# Substitutions in a nanobody against an Asgard ubiquitin-like domain

The starting design is a nanobody with no reliably predicted position on its target, a ubiquitin-like domain-containing protein from the Asgard archaea. All structures and effects on binding here are computed, not measured.

Target sequence: MIVKIVSAIGGEVLEFDVSEDTEIETLKSQVAKKKRVPASTLILVYRGQQLEDGTTLGKAGVQPYDKLYLVTRTEGG

Starting nanobody: QVQLVESGGGLVQAGDSLRLSCAASGLTSSIEIMGWFRQAPGREREFVASIRLRDDTTYGTDSVKGRFAISRDNAKNTMYLQMNSLKPEDTAVYYCAAFDFSSRGPPKPYWGQGTQVTVSS

Backbone model:
């Protein structure tokens, strides 16, 4: 399924092809690679809640084409 | 500790303007991003707009872009959301958020209690 990662600063949208079984930690690592930041320095916000490691997209209730909001340090900070 | 208090909500008519305020206390230099979220009845909470405190760089989602403007007053530790050309679909509880980057780990979110905005047709 496709999910959209929307940066809270700058508004950049990235799309990832994932599954409901994808762990949050795995998705955060993929996002971190694209944004060139350490995965440990970002959070994903879904439905106003920070998504925590140790669960999956399906368990968090994420649906195809849903937006997850990325909060992280940015370059130039 | 960080505390966020929203105000300025109310009942308005479509096409009206409204300005929300988020009074912040306990902010530290490690609070690097603040923003607004909203939750309409029967819908999920969604991101509206954000501001980076270092340089006031802002972003608003597509559904509000050009109509809403986020800003802040550094001297008063207050963040604003100027809402213009309001539509009934903007009806929601609006929440203020702050993100604390005080550790090497992920940012820690703080939330306000929300303020109701109701836009009638």
């Amino acid at each position: 399924m496709i999910v959209k990662i929307v940066s809270a600063i700058g508004g950049e949208v990235l799309e990832f092809d994932v599954s409901e079984d994808t762990e949050i930690e795995t998705l955060k690592s993929q996002v971190a690679k694209k944004k060139r930041v350490p995965a440990s320095t970002l959070i994903l916000v879904y439905r106003g809640q920070q998504l925590e490691d140790g669960t999956t997209l399906g368990k968090a209730g994420v649906q195809p084409y849903d937006k997850l909001y990325l909060v992280t340090r940015t370059e130039g900070g | 500790q960080v505390q966020l208090v929203e105000s300025g909500g109310g009942l308005v008519q479509a096409g009206d303007s409204l300005r929300l305020s988020c009074a912040a206390s306990g902010l530290t230099s490690s609070i690097e991003i603040m923003g607004w979220f909203r939750q309409a009845p029967g819908r999920e909470r969604e991101f509206v707009a954000s501001i980076r405190l270092r340089d006031d760089t802002t972003y608003g989602t597509d559904s509000v872009k050009g109509r809403f403007a986020i800003s802040r007053d550094n001297a008063k530790n207050t963040m604003y959301l100027q809402m213009n050309s309001l539509k009934p679909e903007d009806t929601a509880v609006y929440y203020c958020a702050a993100f604390d980057f005080s550790s090497r780990g992920p940012p820690k979110p703080y939330w306000g209690q929300g303020t109701q905005v109701t836009v009638s047709s």

Residues are numbered sequentially along each chain, not by an antibody scheme. Each mutant is made from, and compared with, the best design so far, called the working design.

Mutant 1. Predicted affinity after changing phenylalanine 101 to tryptophan, in the binder's CDR3 loop, turns out about the same. Neither version settles convincingly on the target, so there are no contacts to interpret. The starting design remains the working design.

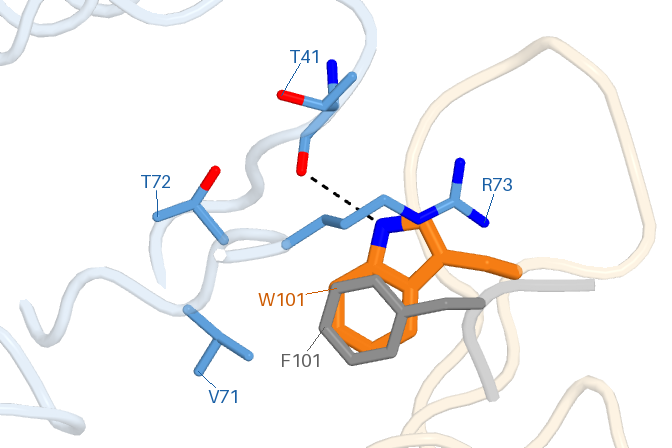
Phenylalanine 101 to tryptophan, with the old side chain gray, the new one orange, and target Thr41, Val71, Thr72 and Arg73 blue. These views use one predicted model apiece and draw its polar contacts as dashes; the text goes by what most predictions agree on, which may be fewer bonds.

Mutant 2. Here's the takeaway for proline 109 to valine, in CDR3: predicted binding improves greatly. The nanobody now has a defined placement, with Val109 packing against target Gln50 and hydrogen-bonding to it through the binder's backbone. Proline lacks an amide hydrogen and restricts the chain, so replacing it may permit this pairing. This becomes the working design.

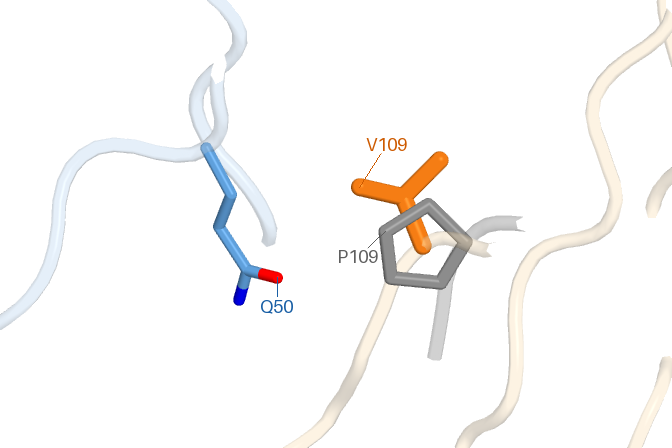
Proline 109 to valine, with target Gln50.

Mutant 3. Introduced together, arginine 52 to threonine in CDR2 and serine 103 to proline in CDR3 improve modelled binding. Arg52 packs against and hydrogen-bonds to target Thr74, whereas Thr52 only grazes Thr74 and Ile9. Position 103 makes no lasting contact either way. The contacts do not explain the gain, and neither substitution can be credited alone. Both join the working design.

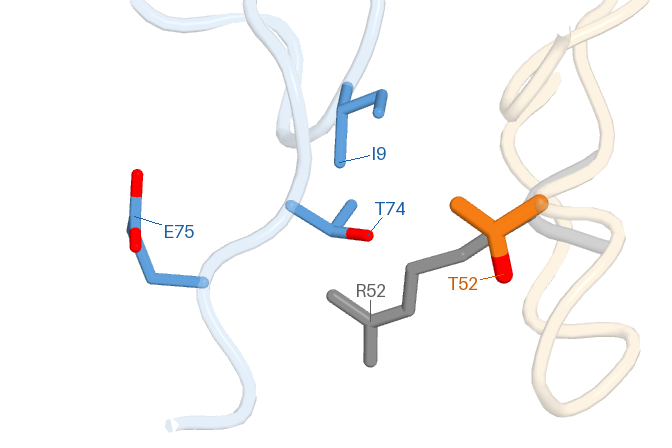
Arginine 52 to threonine, with target Ile9, Thr74 and Glu75.

Mutant 4. With tyrosine 59 changed to glutamate in CDR2, the binder's hold is expected to loosen sharply. Tyr59 lies against the target loop formed by Ile9, Gly10 and Gly11, while glutamate reaches only Ile9. A flat ring probably suits the exposed backbone of these glycines better than a flexible, charged chain. Tyr59 stays.

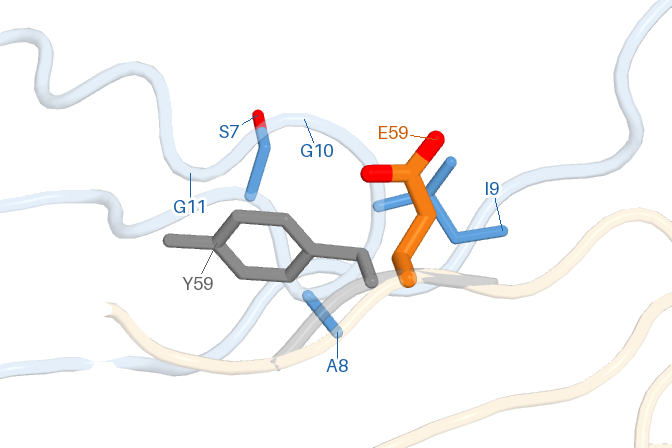
Tyrosine 59 to glutamate, with target Ser7 through Gly11.

Mutant 5. Computed affinity following glutamate 32 to tryptophan, in CDR1, turns out lower. Both side chains pack against target Arg73, but only glutamate forms a salt bridge with it. The added bulk apparently cannot make up for the lost charge pairing, and Glu32 is kept.

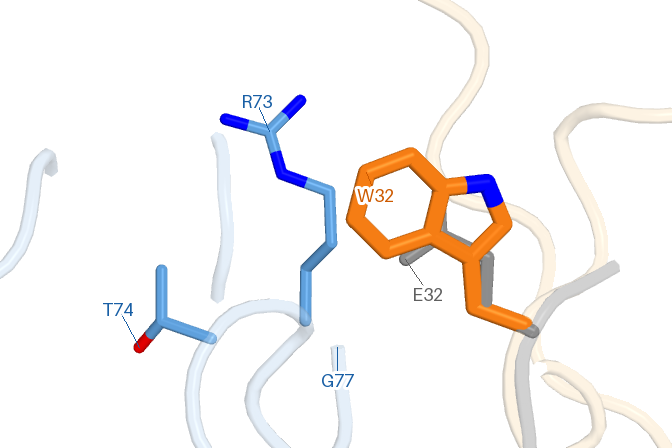
Glutamate 32 to tryptophan, with target Arg73, Thr74 and Gly77.

Mutant 6. The takeaway for tyrosine 59 to arginine with lysine 108 to asparagine: predicted binding deteriorates badly. The nanobody no longer docks convincingly. In the working design, Tyr59 covers target Ile9 through Gly11, while Lys108 in CDR3 merely brushes target Ile43 and Gln50. That makes the lost ring the likelier cause, though this pair cannot establish it. Both substitutions are dropped.

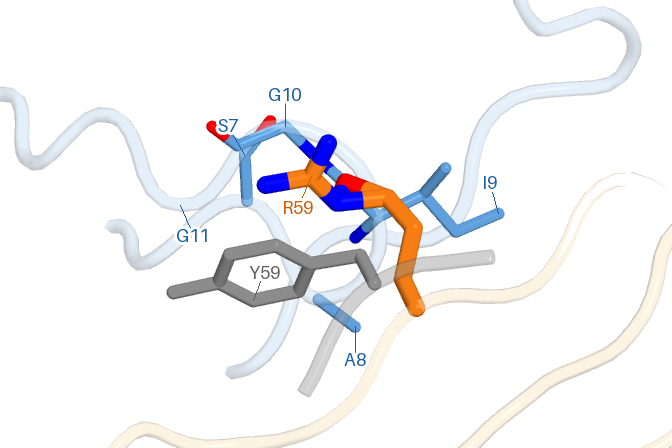
Tyrosine 59 to arginine, with target Ser7 through Gly11.

Mutant 7. In this binder, phenylalanine 101 to glycine severely impairs modelled binding. The working design's Phe101 rests on a broad target patch: helical Thr41, strand residues Ile43 and Val71, and loop residues Thr72 and Arg73. Glycine leaves no reliable placement, plausibly because it removes the ring that covers this patch and also loosens CDR3. Phe101 stays.

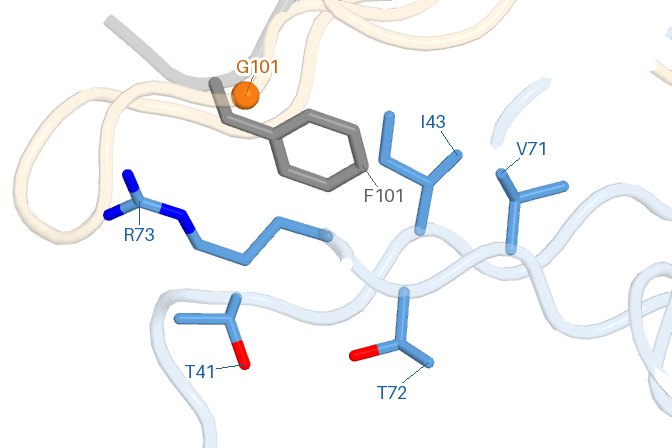
Phenylalanine 101 to glycine, laid onto the earlier design's pose, with target Thr41, Ile43, Val71, Thr72 and Arg73.

Mutant 8. With proline 107 changed to alanine in CDR3, the predicted hold loosens greatly. Pro107 packs against target Ser40 and Ile43, and its backbone hydrogen-bonds to target Gln50. The alanine mutant has no dependable position on the target, suggesting that the proline ring supplies both packing and a useful loop shape. Pro107 is retained.

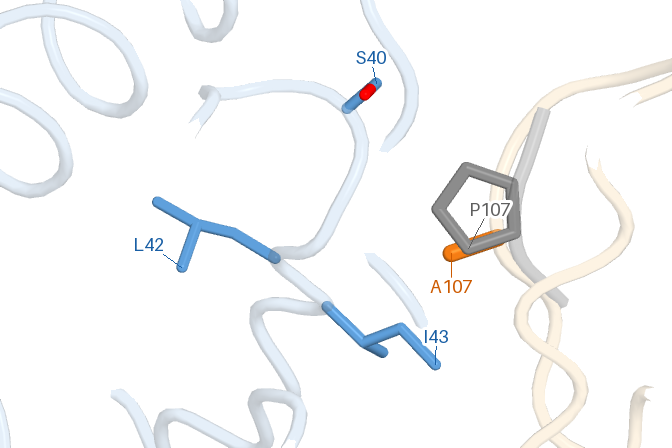
Proline 107 to alanine, with target Ser40, Leu42 and Ile43.

Mutant 9. Expected affinity following phenylalanine 101 to alanine turns out far lower. As with glycine, the docking becomes uncertain. Alanine is less flexible than glycine, so the shared problem is probably the missing ring over target Ile43, Val71 and their neighbors. The working design is unchanged.

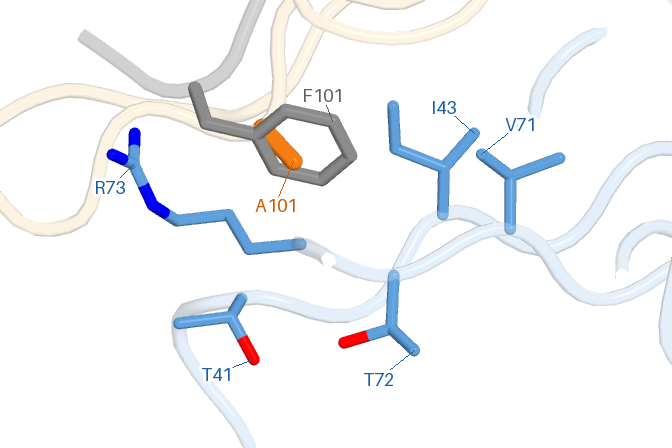
Phenylalanine 101 to alanine, with target Thr41, Ile43, Val71, Thr72 and Arg73.

Mutant 10. For tyrosine 59 to asparagine, the takeaway is that predicted binding deteriorates. Asn59 still touches target Ile9 and Gly10 and adds a hydrogen bond to the backbone of Ala8, but loses Gly11. Elsewhere, binder Glu44 no longer sits near the like charge of target Asp66. Neither apparent benefit seems to repay the loss of the ring, so Tyr59 stays.

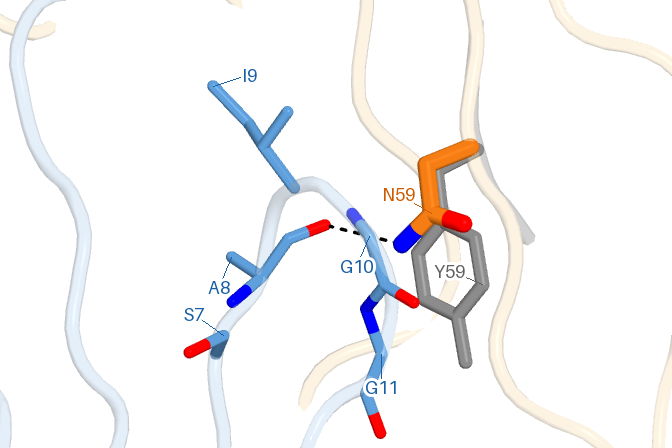
Tyrosine 59 to asparagine, with target Ser7 through Gly11.

Mutant 11. Introduced into the present working design, phenylalanine 101 to tryptophan improves computed binding. Trp101 keeps the packing on target Thr41, Ile43, Val71, Thr72 and Arg73, and adds a hydrogen bond to the Thr41 backbone, which its indole NH can donate and phenylalanine cannot. The same substitution makes little difference in mutant 1, probably because that binder has no settled interface to refine. Trp101 is carried forward.

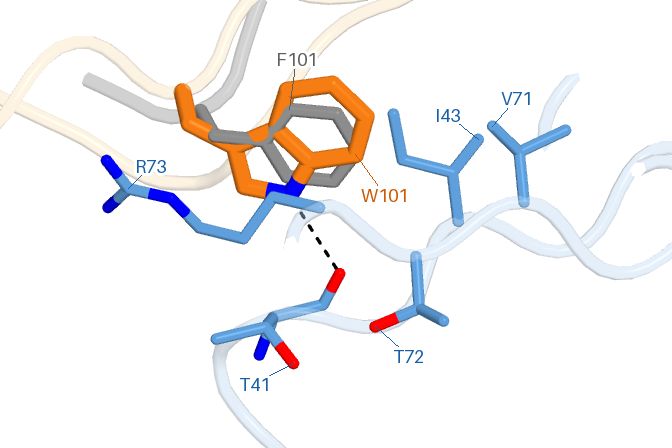
Phenylalanine 101 to tryptophan, with target Thr41, Ile43, Val71, Thr72 and Arg73.

Mutant 12. With isoleucine 33 changed to threonine in CDR1, the modelled hold loosens considerably. Ile33 packs between target Ile9 and Val71, whereas threonine only skims them and Thr74. A smaller, more polar side chain likely fills this greasy space poorly, even though binder Tyr59 gains contact with target Ala8. Ile33 is kept.

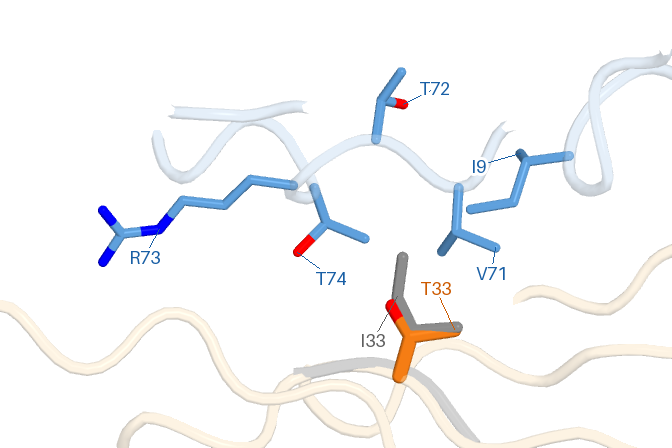
Isoleucine 33 to threonine, with target Ile9 and Val71 through Thr74.

Mutant 13. Predicted affinity following proline 107 to glycine turns out much lower. The backbone hydrogen bond to target Gln50 survives, but the packing Pro107 now makes on Thr41 and Ile43 disappears. Binder Trp111 also loses its contact with target Val45 and its hydrogen bond to the Gly48 backbone, suggesting that the proline organizes more than its own site. Binder Glu44 moves away from target Asp66, without rescuing the mutant. Pro107 stays.

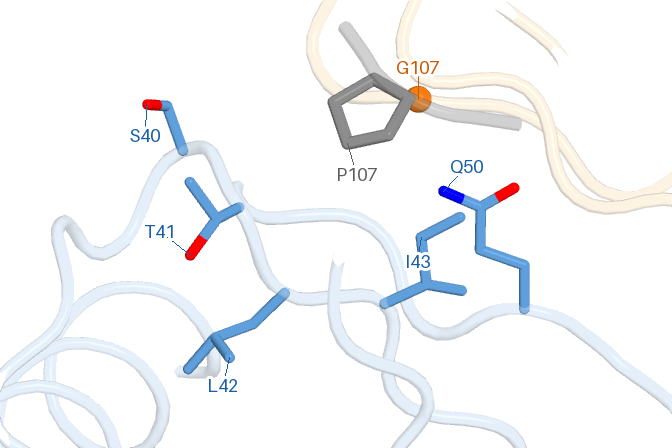
Proline 107 to glycine, with target Ser40 through Ile43 and Gln50.

Mutant 14. Here's the takeaway for serine 50 to isoleucine, in CDR2, with proline 107 to leucine: expected binding deteriorates steeply. Ile50 trades serine's hydrogen bond to the target Ala8 backbone for packing on Ala8 and Ile9. Leu107 keeps the contacts with target Ile43 and Gln50 but loses Thr41. The nanobody shifts, and binder Ile33 and Glu44 stop packing on target Ile9 and Arg47, respectively. Either bulkier side chain could be responsible, and neither is kept.

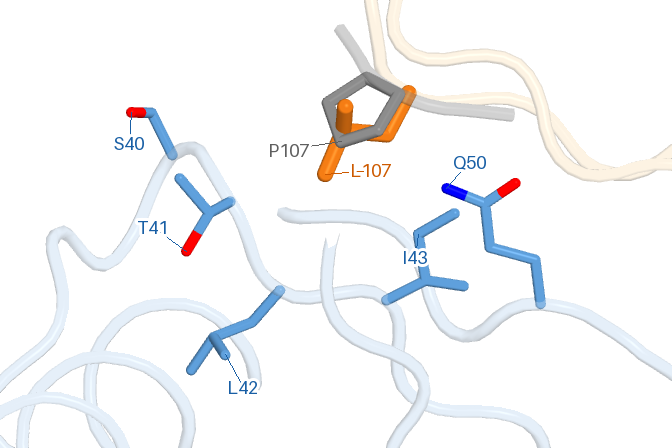
Proline 107 to leucine, with target Ser40 through Ile43 and Gln50.

Mutant 15. Introduced together, tryptophan 101 to tyrosine and lysine 108 to histidine impair predicted binding. Tyr101 covers much of the same patch, but hydrogen-bonds to the backbone of target Val71 instead of Thr41 and no longer packs on Val71. His108 replaces lysine's glancing contacts with a hydrogen bond to target Gln50. The smaller ring may be the cost, but the two effects cannot be separated. Both substitutions are discarded.

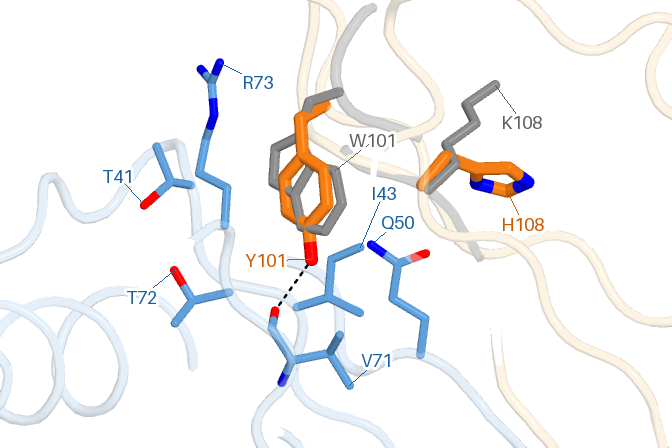
Tryptophan 101 to tyrosine and lysine 108 to histidine, with target Thr41, Ile43, Gln50, Val71, Thr72 and Arg73.

Mutant 16. With tyrosine 59 changed to arginine on its own, the computed hold loosens markedly. Arg59 touches target Ile9 but loses Gly10. Binder Ile33 leaves target Val71, binder Ser50 loses its hydrogen bond to target Ala8, and the salt bridge from binder Glu44 to target Arg47 breaks. Binder Glu46 does gain contact with target Tyr69, but the scattered losses suggest that the tyrosine helps seat the whole nanobody. Tyr59 stays.

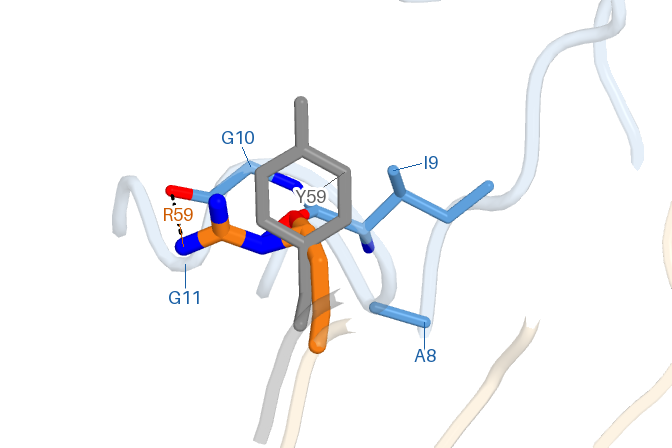
Tyrosine 59 to arginine, with target Ala8 through Gly11.

Mutant 17. Modelled affinity following tyrosine 59 to aspartate with phenylalanine 99 to tryptophan turns out far lower. No trustworthy placement remains. Tyr59 normally covers target Ile9 and Gly10, and Phe99 in CDR3 packs on target Ile43 and Val71. The other replacements of Tyr59 suggest that aspartate alone could explain the drop, so the effect of Trp99 is unknown. Neither is adopted.

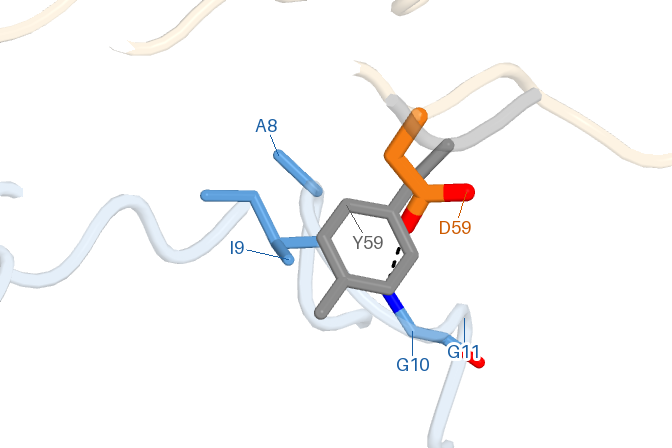
Tyrosine 59 to aspartate, with target Ala8 through Gly11.

The best design overall is mutant 11, carrying arginine 52 to threonine, phenylalanine 101 to tryptophan, serine 103 to proline and proline 109 to valine. It is predicted to bind far better than the start, with moderate confidence in its interface.

Final nanobody: QVQLVESGGGLVQAGDSLRLSCAASGLTSSIEIMGWFRQAPGREREFVASITLRDDTTYGTDSVKGRFAISRDNAKNTMYLQMNSLKPEDTAVYYCAAFDWSPRGPPKVYWGQGTQVTVSS

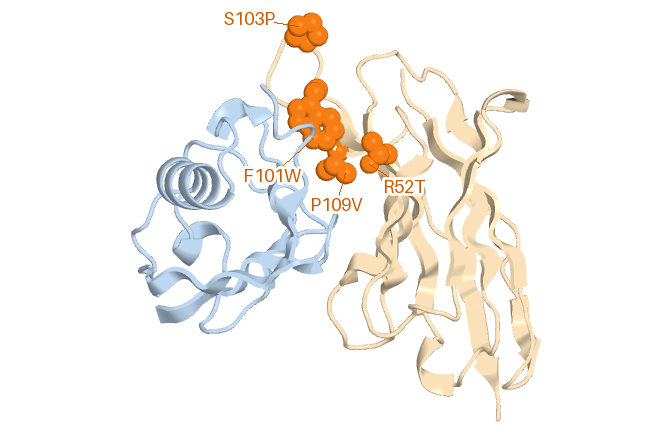
The final complex, with the target pale blue, the binder pale orange, and side chains that differ from the start as orange spheres.

For this target, the predictions favor covering Ile43, Val71 and Ile9 with nonpolar side chains and placing polar partners around them. The binder does best with a large aromatic at 101, preferably tryptophan, which also bonds to the target's Thr41 backbone. It favors isoleucine at 33 between target Ile9 and Val71, tyrosine at 59 against the Ile9–Gly10 loop, and glutamate at 32 opposite Arg73. Near target Gln50, the preferred binder residues are proline at 107 and valine at 109, both bonding through their backbones.

Binder Phe99 and Ser50, and framework residues Phe37, Glu44, Arg45, Phe47 and Trp111, also contact the target, though none is tested alone. The predictions argue against small residues at 101, charged or small polar ones at 59, threonine at 33, losing the charge at 32, and replacing Pro107. They also caution against judging a substitution by a new hydrogen bond when it gives up packing.